# Side chains at the interface: a minibinder against cytidine deaminase

The target is cytidine deaminase, an enzyme that converts cytidine to uridine.

Target sequence: MTTTKKMIAAAREAASLAYVPYSHFPVGAAFHTTDGRIITGCNIENASFGLSNCAERTAIFKAISEGLKDFDALYVFGETEEPISPCGACRQVIAEFCPADMPVFLISKNDNVKETSVEELLPYSFKNLD

Starting sequence of the 81-residue minibinder: GRVARLKRQLRQAIARAERIRARFPLEEVAYALLDLIAGNLKIHLREVEQTPDGMISEEEIRNAEAYIQQLREFMDYYENQ

Here is the predicted structure of the unmutated complex.
């Protein structure tokens, strides 16, 4: 199985582990590290909506807590017809810990994939001219 | 009571996920997914432990019990690999 197929499967299977009793909208995320590790996350909802945690944050906070901080790709799966983008809060967290040029793969059902990047997800980031 | 049973179920499911996870190399998808299961269950257990028993609604208990059952079915698959 190629690395891309492996990472898509990891993101999809992570979505199946989501705790989404309120929205019923599972999302899965898989980070690949530069040393070949896979870190997964899924969205975890709370009755107090502000306490819910997105799939991407679940994955990256777990990785950071374990000392894994050098990421080279992110795969995000949603059970939708078209690929969906991370929410604004998740984009900010991703931008904090991931290289601006890191690829981000947005995956919908039937393995429809949209490739983007960290910097494309934050079009208003501080890219000041020197 | 029902909350005490839920706590026991969460603890048992965490221990199971961690035992199964130990069978897989760190680089495998199975390790990552079982690690996620254990983490999600620990979050739920912490929330239940930090909430007075009378403050947990019946709906919240049912949602947690269903989630444990969902994860047990997933763990059954990996345990038989």
């Amino acid at each position: 199985m190629t690395t891309t197929k492996k990472m898509i499967a990891a993101a999809r299977e992570a979505a199946s582990l989501a705790y989404v009793p309120y929205s019923h909208f599972p999302v899965g995320a898989a980070f690949h590290t530069t040393d070949g590790r896979i870190i997964t996350g899924c969205n975890i909802e709370n009755a107090s909506f502000g306490l819910s945690n997105c799939a991407e944050r679940t994955a990256i906070f777990k990785a950071i807590s374990e000392g894994l901080k050098d990421f080279d790709a992110l795969y995000v799966f949603g059970e939708t017809e078209e690929p969906i983008s991370p929410c604004g809060a998740c984009r900010q967290v991703i931008a904090e810990f991931c290289p601006a040029d890191m690829p981000v793969f947005l995956i919908s059902k039937n393995d429809n994939v949209k490739e983007t990047s960290v910097e494309e997800l934050l079009p208003y980031s501080f890219k000041n001219l020197d | 009571g029902r909350v005490a049973r839920l706590k026991r179920q969460l603890r048992q499911a965490i221990a199971r996920a961690e035992r199964i996870r130990a069978r897989f190399p760190l680089e495998e998808v199975a390790y990552a997914l079982l690690d996620l299961i254990a983490g999600n269950l620990k979050i739920h257990l912490r929330e239940v432990e930090q909430t007075p028993d009378g403050m947990i609604s019946e709906e919240e208990i049912r949602n947690a019990e269903a989630y444990i059952q969902q994860l047990r079915e997933f763990m059954d698959y990996y345990e038989n690999q």

The site on the target includes a helix bearing K6, A10, E13, A14, S16 and L17, the following loop from A18 to Y22, and strand residues between G36 and C42. Target loop residues I44 and A47 and helical residues K62 and E66 complete it. The binder faces this surface with its second and third helices and a loop.

All structures and binding effects here are predicted by computation, and none is measured. Each mutant is made from the incumbent, the best design so far, and compared with it. Substitutions always refer to the binder.

## 1. E73G

Binder E73 sits in helix 3 and has no lasting contact with the target. For E73G, the predicted binding verdict is strongly unfavorable, and the starting design remains the incumbent.

The mutant cannot be placed reliably on the target, and no lost contact explains why. Glycine makes a backbone more flexible, so it may destabilize the helix.

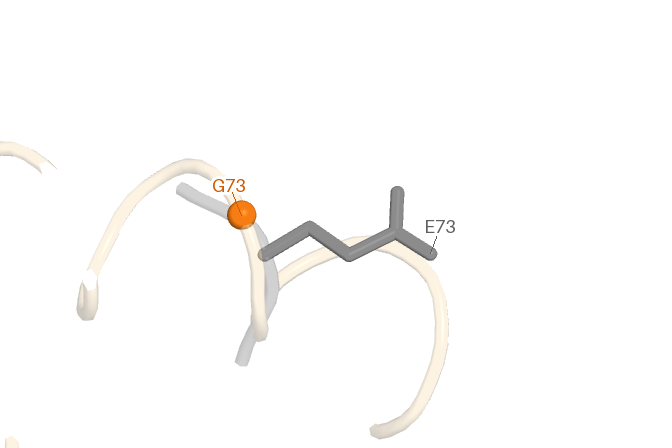
E73G on the earlier design's pose, with the old side chain gray and the new residue orange; target residues, blue in close-ups, are too distant to appear. Each close-up shows one of several predicted models, with close polar atoms joined by dashes; only those that persist from model to model count as bonds in the text.

## 2. D35Y and F74I

In helix 2, binder D35 forms a salt bridge with target K62 and lies near the like-charged target E66. In helix 3, binder F74 rests against target L17. Given D35Y and F74I, the model expects greatly diminished binding, so neither is kept.

No dependable pose emerges. Tyrosine gives up the charge pairing, while the shorter, branched isoleucine may cover target L17 poorly. Either or both could be responsible.

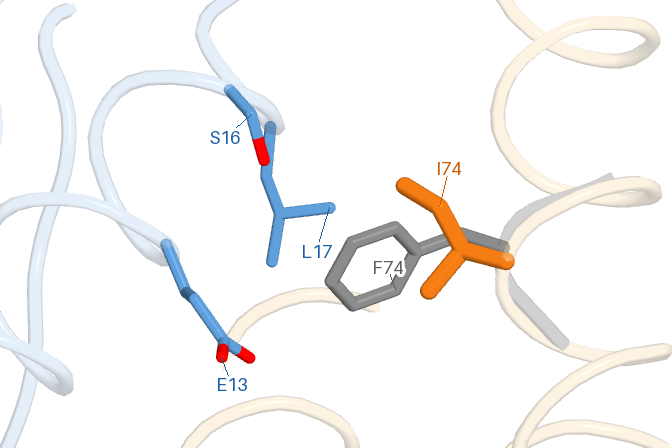
F74I on the earlier design's pose, with target E13, S16 and L17.

## 3. I37M

Binder I37, in helix 2, leans on target L17. With I37M in place, the target is predicted to be engaged better than by the incumbent, and M37 is carried forward.

Methionine touches the same leucine, and binder Q70 gains a hydrogen bond to the backbone of target A18. An unbranched, flexible side chain may let the helices settle more comfortably while keeping the contact hydrophobic.

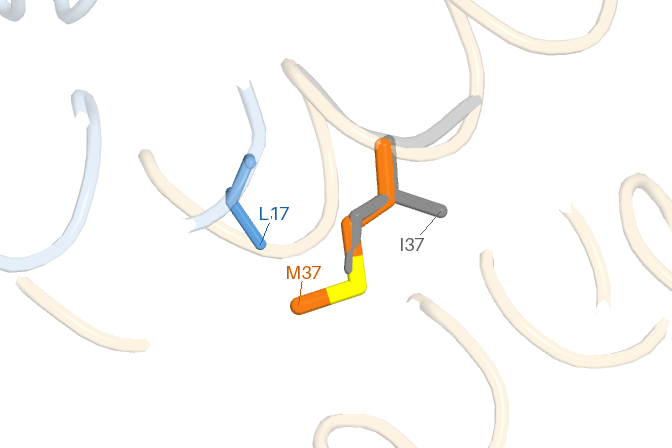
I37M beside target L17.

## 4. D35A

D35A removes the helix 2 carboxylate that pairs with target K62 and sits near target E66. Following this substitution, computed binding is sharply reduced, and D35 stays.

The model finds no convincing arrangement for the complex. Alanine suits helices and is unlikely to clash, which suggests that the salt bridge is worth more than any relief from repulsion by target E66.

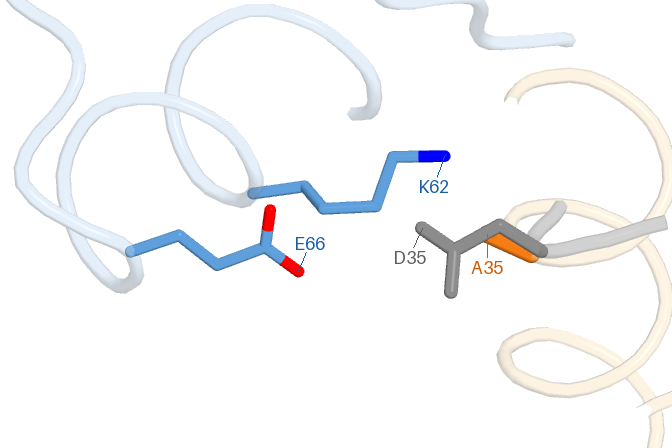
D35A on the earlier design's pose, with target K62 and E66.

## 5. L33F

Binder L33, in helix 2, nestles among target E13, A14, L17 and T40. For L33F, the modelled verdict is strongly unfavorable, and the incumbent stands.

The mutant's placement is uncertain. Both side chains are hydrophobic, so shape is the likelier problem: a rigid ring may not fit where the target's helix meets its strand.

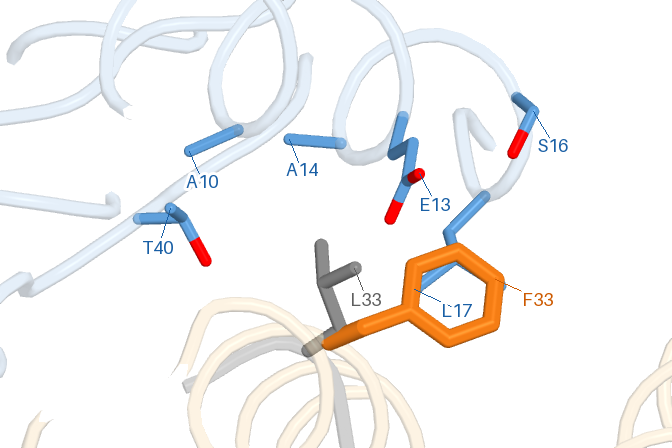
L33F with target A10, E13, A14, S16, L17 and T40.

## 6. A32S and M37Y

Both positions lie in helix 2. Binder A32 touches target I38 and T40 and makes a backbone hydrogen bond to the latter, while binder M37 contacts target L17. Given A32S and M37Y, expected binding is much diminished, and both are dropped.

There is no trustworthy pose to inspect. Serine may bury a hydroxyl without a partner, or tyrosine may crowd target L17, but this mutant cannot separate the effects.

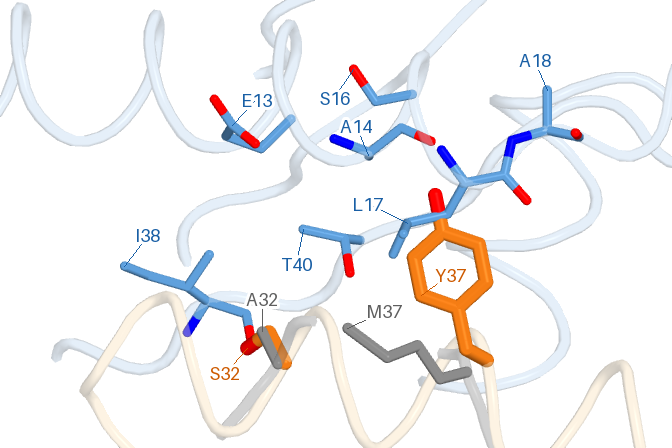
A32S and M37Y on the earlier design's pose, with target E13, A14, S16, L17, A18, I38 and T40.

## 7. F74R

In the incumbent, binder F74 reaches from helix 3 to target S16 and L17. With F74R in place, predicted engagement improves, and this mutant becomes the incumbent.

Arginine keeps the contact with target L17, hydrogen-bonds to target S16 and forms a salt bridge with target E13, although binder Q70 loses its bond to target A18. Arginine probably suits this mixed surface because its hydrocarbon stem can lie along the leucine while its charged tip reaches the glutamate.

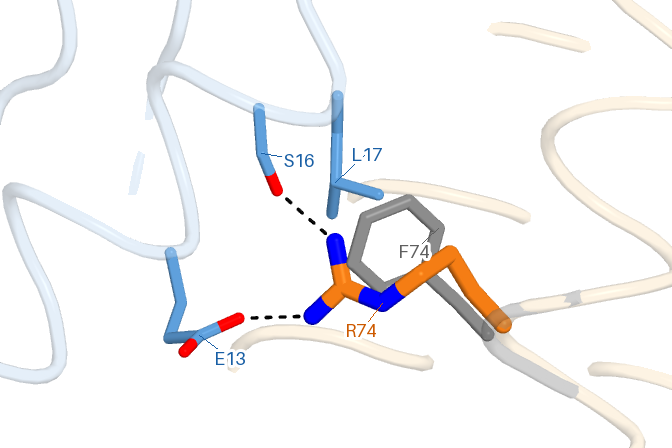
F74R with target E13, S16 and L17.

## 8. L33A and R74E

Binder L33 contacts target E13, A14, L17 and T40, while binder R74 pairs with target E13 and also meets S16 and L17. Following L33A and R74E, predicted binding is reduced, and neither is retained.

Binder A33 reaches only target E13. Binder E74 preserves the contacts with target S16 and L17 but puts a negative charge beside E13. Elsewhere, hydrogen bonds appear from binder E27, Q70 and Y78 to target K6, A18 and E13, respectively, while binder L26 leaves target R37 and binder E47 loses a hydrogen bond to target N46. Charge repulsion is a plausible cost, though it cannot be disentangled here from the change in packing.

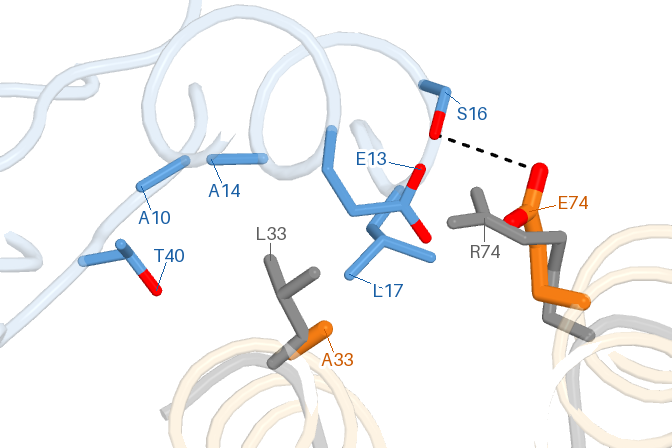
L33A and R74E with target A10, E13, A14, S16, L17 and T40.

## 9. L26K and Q70H

Binder L26, in a loop, rests on target R37. Binder Q70, in helix 3, hydrogen-bonds to the backbone of target S16. For L26K with Q70H, the computed verdict is favorable, and both join M37 and R74 in the incumbent.

Binder K26 still lies against target R37 and adds a backbone hydrogen bond to it, while binder H70 preserves the bond that glutamine made. Lysine beside arginine might seem repulsive, but long side chains can touch while holding their charges apart. The added bond may help, although neither substitution can be credited alone.

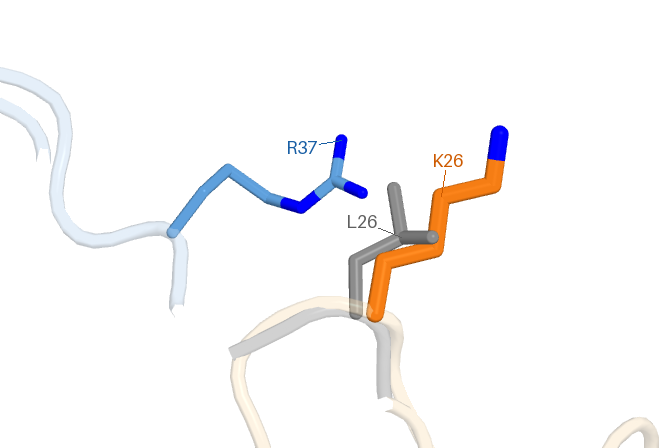
L26K beside target R37.

## 10. A32N and R74Y

Binder A32 touches target I38 and makes a backbone hydrogen bond to target T40. Binder R74 pairs with target E13 and lies along target L17. Given A32N and R74Y, the model expects far weaker binding, so the incumbent is unchanged.

Binder N32 keeps alanine's contacts and adds a hydrogen bond to the backbone of target I38. Binder Y74 touches target S16 and L17 and hydrogen-bonds to the serine. However, the salt bridge is gone, and binder K26 no longer packs against target R37. The new bonds apparently fail to offset those losses or possible crowding at position 32.

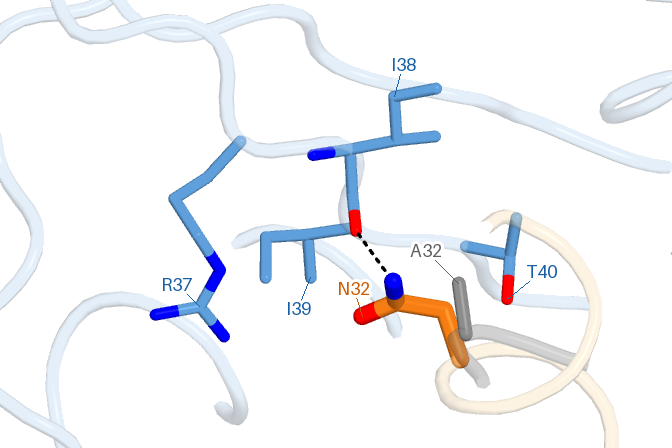
A32N with target R37, I38, I39 and T40.

## 11. L36K

Binder L36 projects from helix 2 into a patch formed by target A14, L17, T40, G41 and C42. With L36K in place, modelled engagement is far worse than the incumbent's, and leucine is retained.

The complex has no well-defined pose. Burying a charge in this largely nonpolar patch is probably costly, because the charged group must give up its surrounding water.

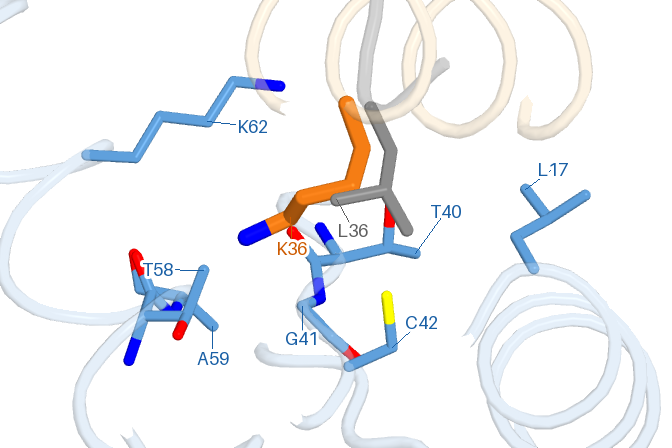
L36K on the earlier design's pose, with target L17, T40, G41, C42, T58, A59 and K62.

## 12. R74M

R74M replaces the helix 3 arginine that bridges to target E13 and touches target L17. Following this substitution, predicted binding falls steeply, and R74 stays.

Methionine keeps the leucine contact but cannot form the salt bridge. Because no other contact changes, this mutant gives fairly direct support for the idea that arginine's charge matters here.

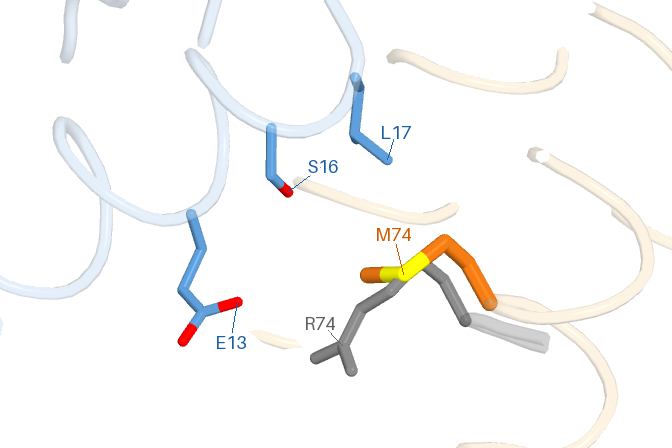
R74M with target E13, S16 and L17.

## 13. V29W and N40F

In helix 2, binder V29 sits against target K6 and A10. Farther along, binder N40 hydrogen-bonds to the backbone of target L17 and touches target I44. For V29W with N40F, the predicted verdict is strongly unfavorable, and both are discarded.

The model cannot position this mutant with confidence. Either ring could be too bulky, and phenylalanine also lacks asparagine's hydrogen-bonding amide. Their separate contributions are unknown.

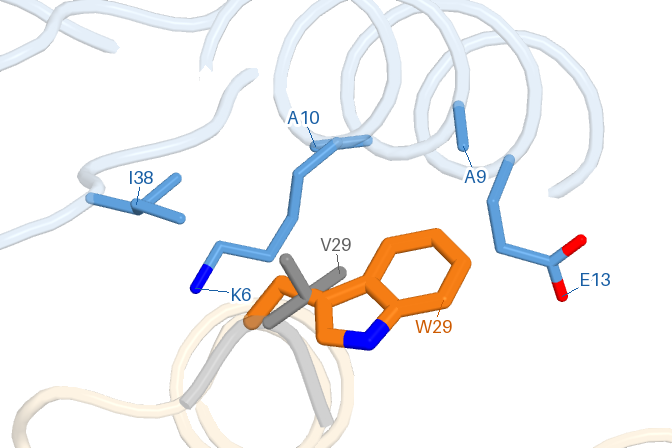
V29W with target K6, A9, A10, E13 and I38.

## 14. L33F

L33F now enters an incumbent carrying K26, H70 and R74, in which binder L33 still contacts target E13, A14, L17 and T40. Given this substitution, expected binding is again greatly diminished, and L33 remains.

This time there is a pose to examine. Binder F33 touches target E13 and L17 but no longer A14 or T40. Binder K26 loses its backbone bond to target R37, and binder L71 and R74 both come away from target L17. These scattered losses suggest that the ring props the interface open.

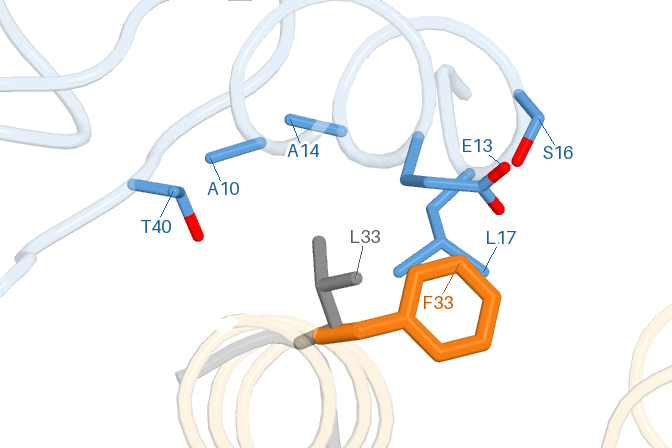
L33F with target A10, E13, A14, S16, L17 and T40.

## 15. N40G and N63M

Binder N40, in helix 2, bonds to the backbone of target L17 and contacts target I44. Binder N63, in helix 3, rests on target Y19 and P21. With N40G and N63M in place, predicted engagement is far poorer, and the incumbent holds.

Binder G40 loses the hydrogen bond and only grazes target I44. Binder M63 shifts to target P21 and Y22, and binder E47 gains contact with target N46. Glycine may loosen helix 2 as well as remove a polar anchor, though the departure from target Y19 could also contribute.

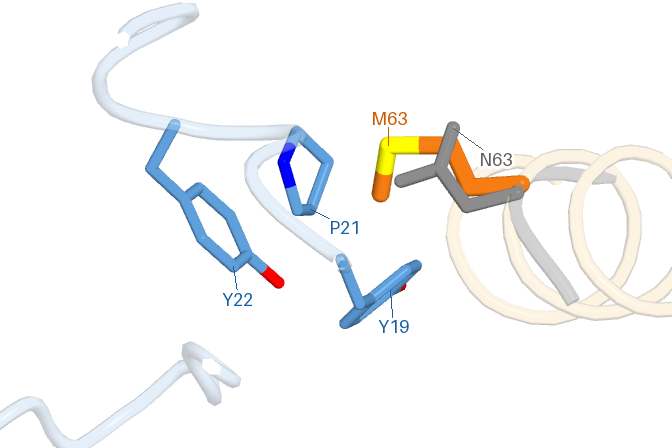
N63M with target Y19, P21 and Y22.

## 16. L33S

L33S puts a small polar residue where the helix 2 leucine meets target E13, A14, L17 and T40. Following this substitution, computed binding is essentially unaltered, and the incumbent keeps its place.

Serine only brushes target E13, L17 and T40. Binder Y78 now touches and hydrogen-bonds to target E13, while binder K26 loses its backbone bond to target R37. The tyrosine may compensate for lost packing. Position 33 seems to tolerate a smaller side chain much better than a larger one, so a well-connected residue need not be indispensable.

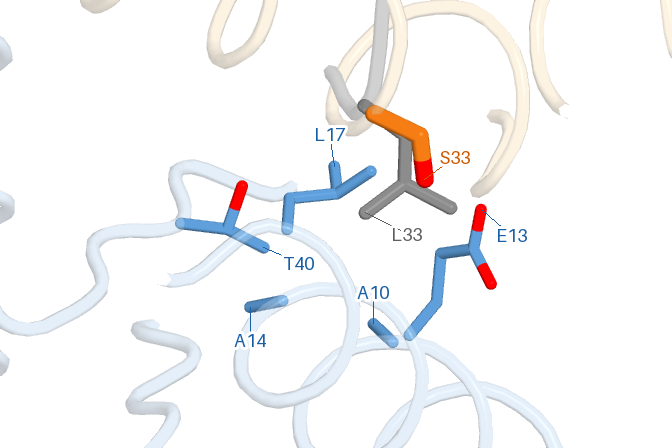
L33S with target A10, E13, A14, L17 and T40.

## 17. A32F

At binder A32, helix 2 lies against target I38 and makes a backbone hydrogen bond to target T40. For A32F, the modelled verdict is strongly unfavorable, and alanine stays.

No reliable complex is obtained. The helix probably approaches the target's strand too closely to leave room for a phenyl ring.

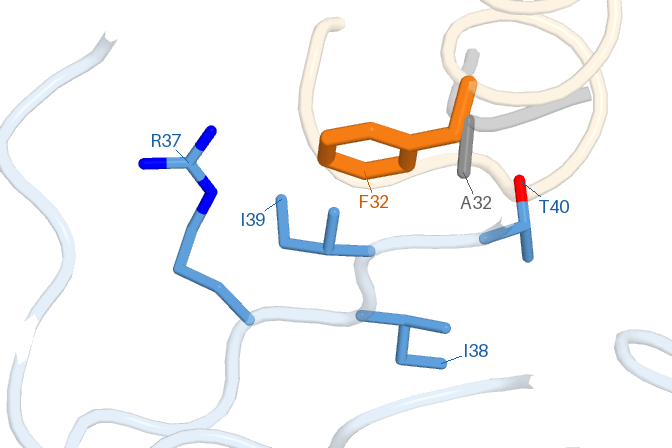
A32F with target R37, I38, I39 and T40.

## 18. L36D

L36D places a carboxylate where the helix 2 leucine contacts target A14, L17, T40, G41 and C42. Given this substitution, the model expects much weaker binding, and L36 is kept.

Aspartate touches and hydrogen-bonds to target T40, bonds to the backbone of target G41 and forms a salt bridge with target K62. Yet it loses target A14, L17 and C42, and binder A32 parts from target I38. With both charges faring poorly here, hydrophobic packing appears more valuable than these polar gains.

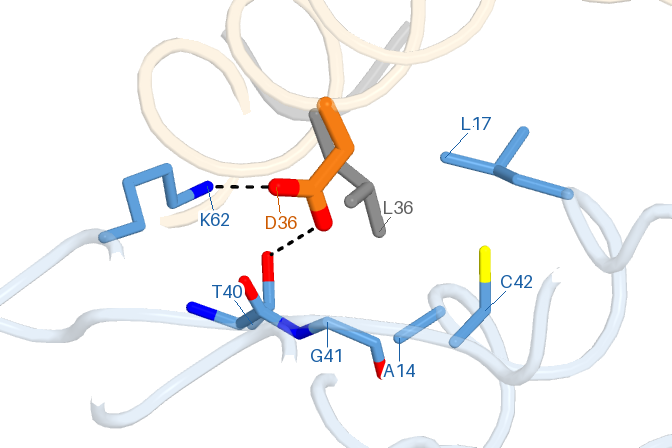
L36D with target A14, L17, T40, G41, C42 and K62.

## The final design and what the target wants

The best design overall is mutant 9, which carries L26K, I37M, Q70H and F74R. It is predicted to bind far better than the start, and its interface is modelled with confidence.

Final sequence: GRVARLKRQLRQAIARAERIRARFPKEEVAYALLDLMAGNLKIHLREVEQTPDGMISEEEIRNAEAYIQHLRERMDYYENQ

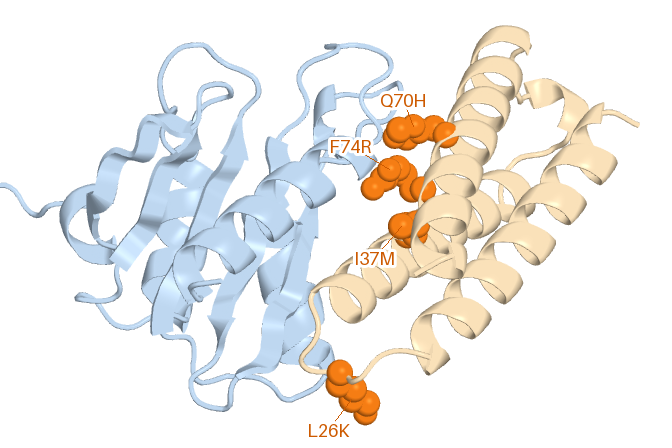
The whole final complex, with the target pale blue, the binder pale orange and the side chains that differ from the start as orange spheres.

The predictions favor a hydrophobic center around target L17, supplied by binder L33, L36, M37 and L71. Leucine at position 36 is strongly preferred to lysine or aspartate, and methionine is preferred to isoleucine at 37. Position 33 accepts serine about as well as leucine, but not phenylalanine. Where helix 2 meets target I38 and T40, the small alanine at binder position 32 fares best.

Around this center, the predictions favor complementary charges: binder D35 opposite target K62, and binder R74 opposite target E13. The best model also has hydrogen bonds from binder N40, Y67 and H70 to the target's backbone, with binder K26 against target R37. Binder V29 covers target K6 and A10, while binder H44, N63 and Y67 gather around target Y19. These supporting positions are never varied alone, so their individual requirements are less certain.

The predictions argue against aromatic bulk at binder positions 32 and 33, a charge at 36, and the removal of either salt bridge. They also disfavor introducing glycine into the interface helices, even at a position such as 73 that has no steady contact with the target.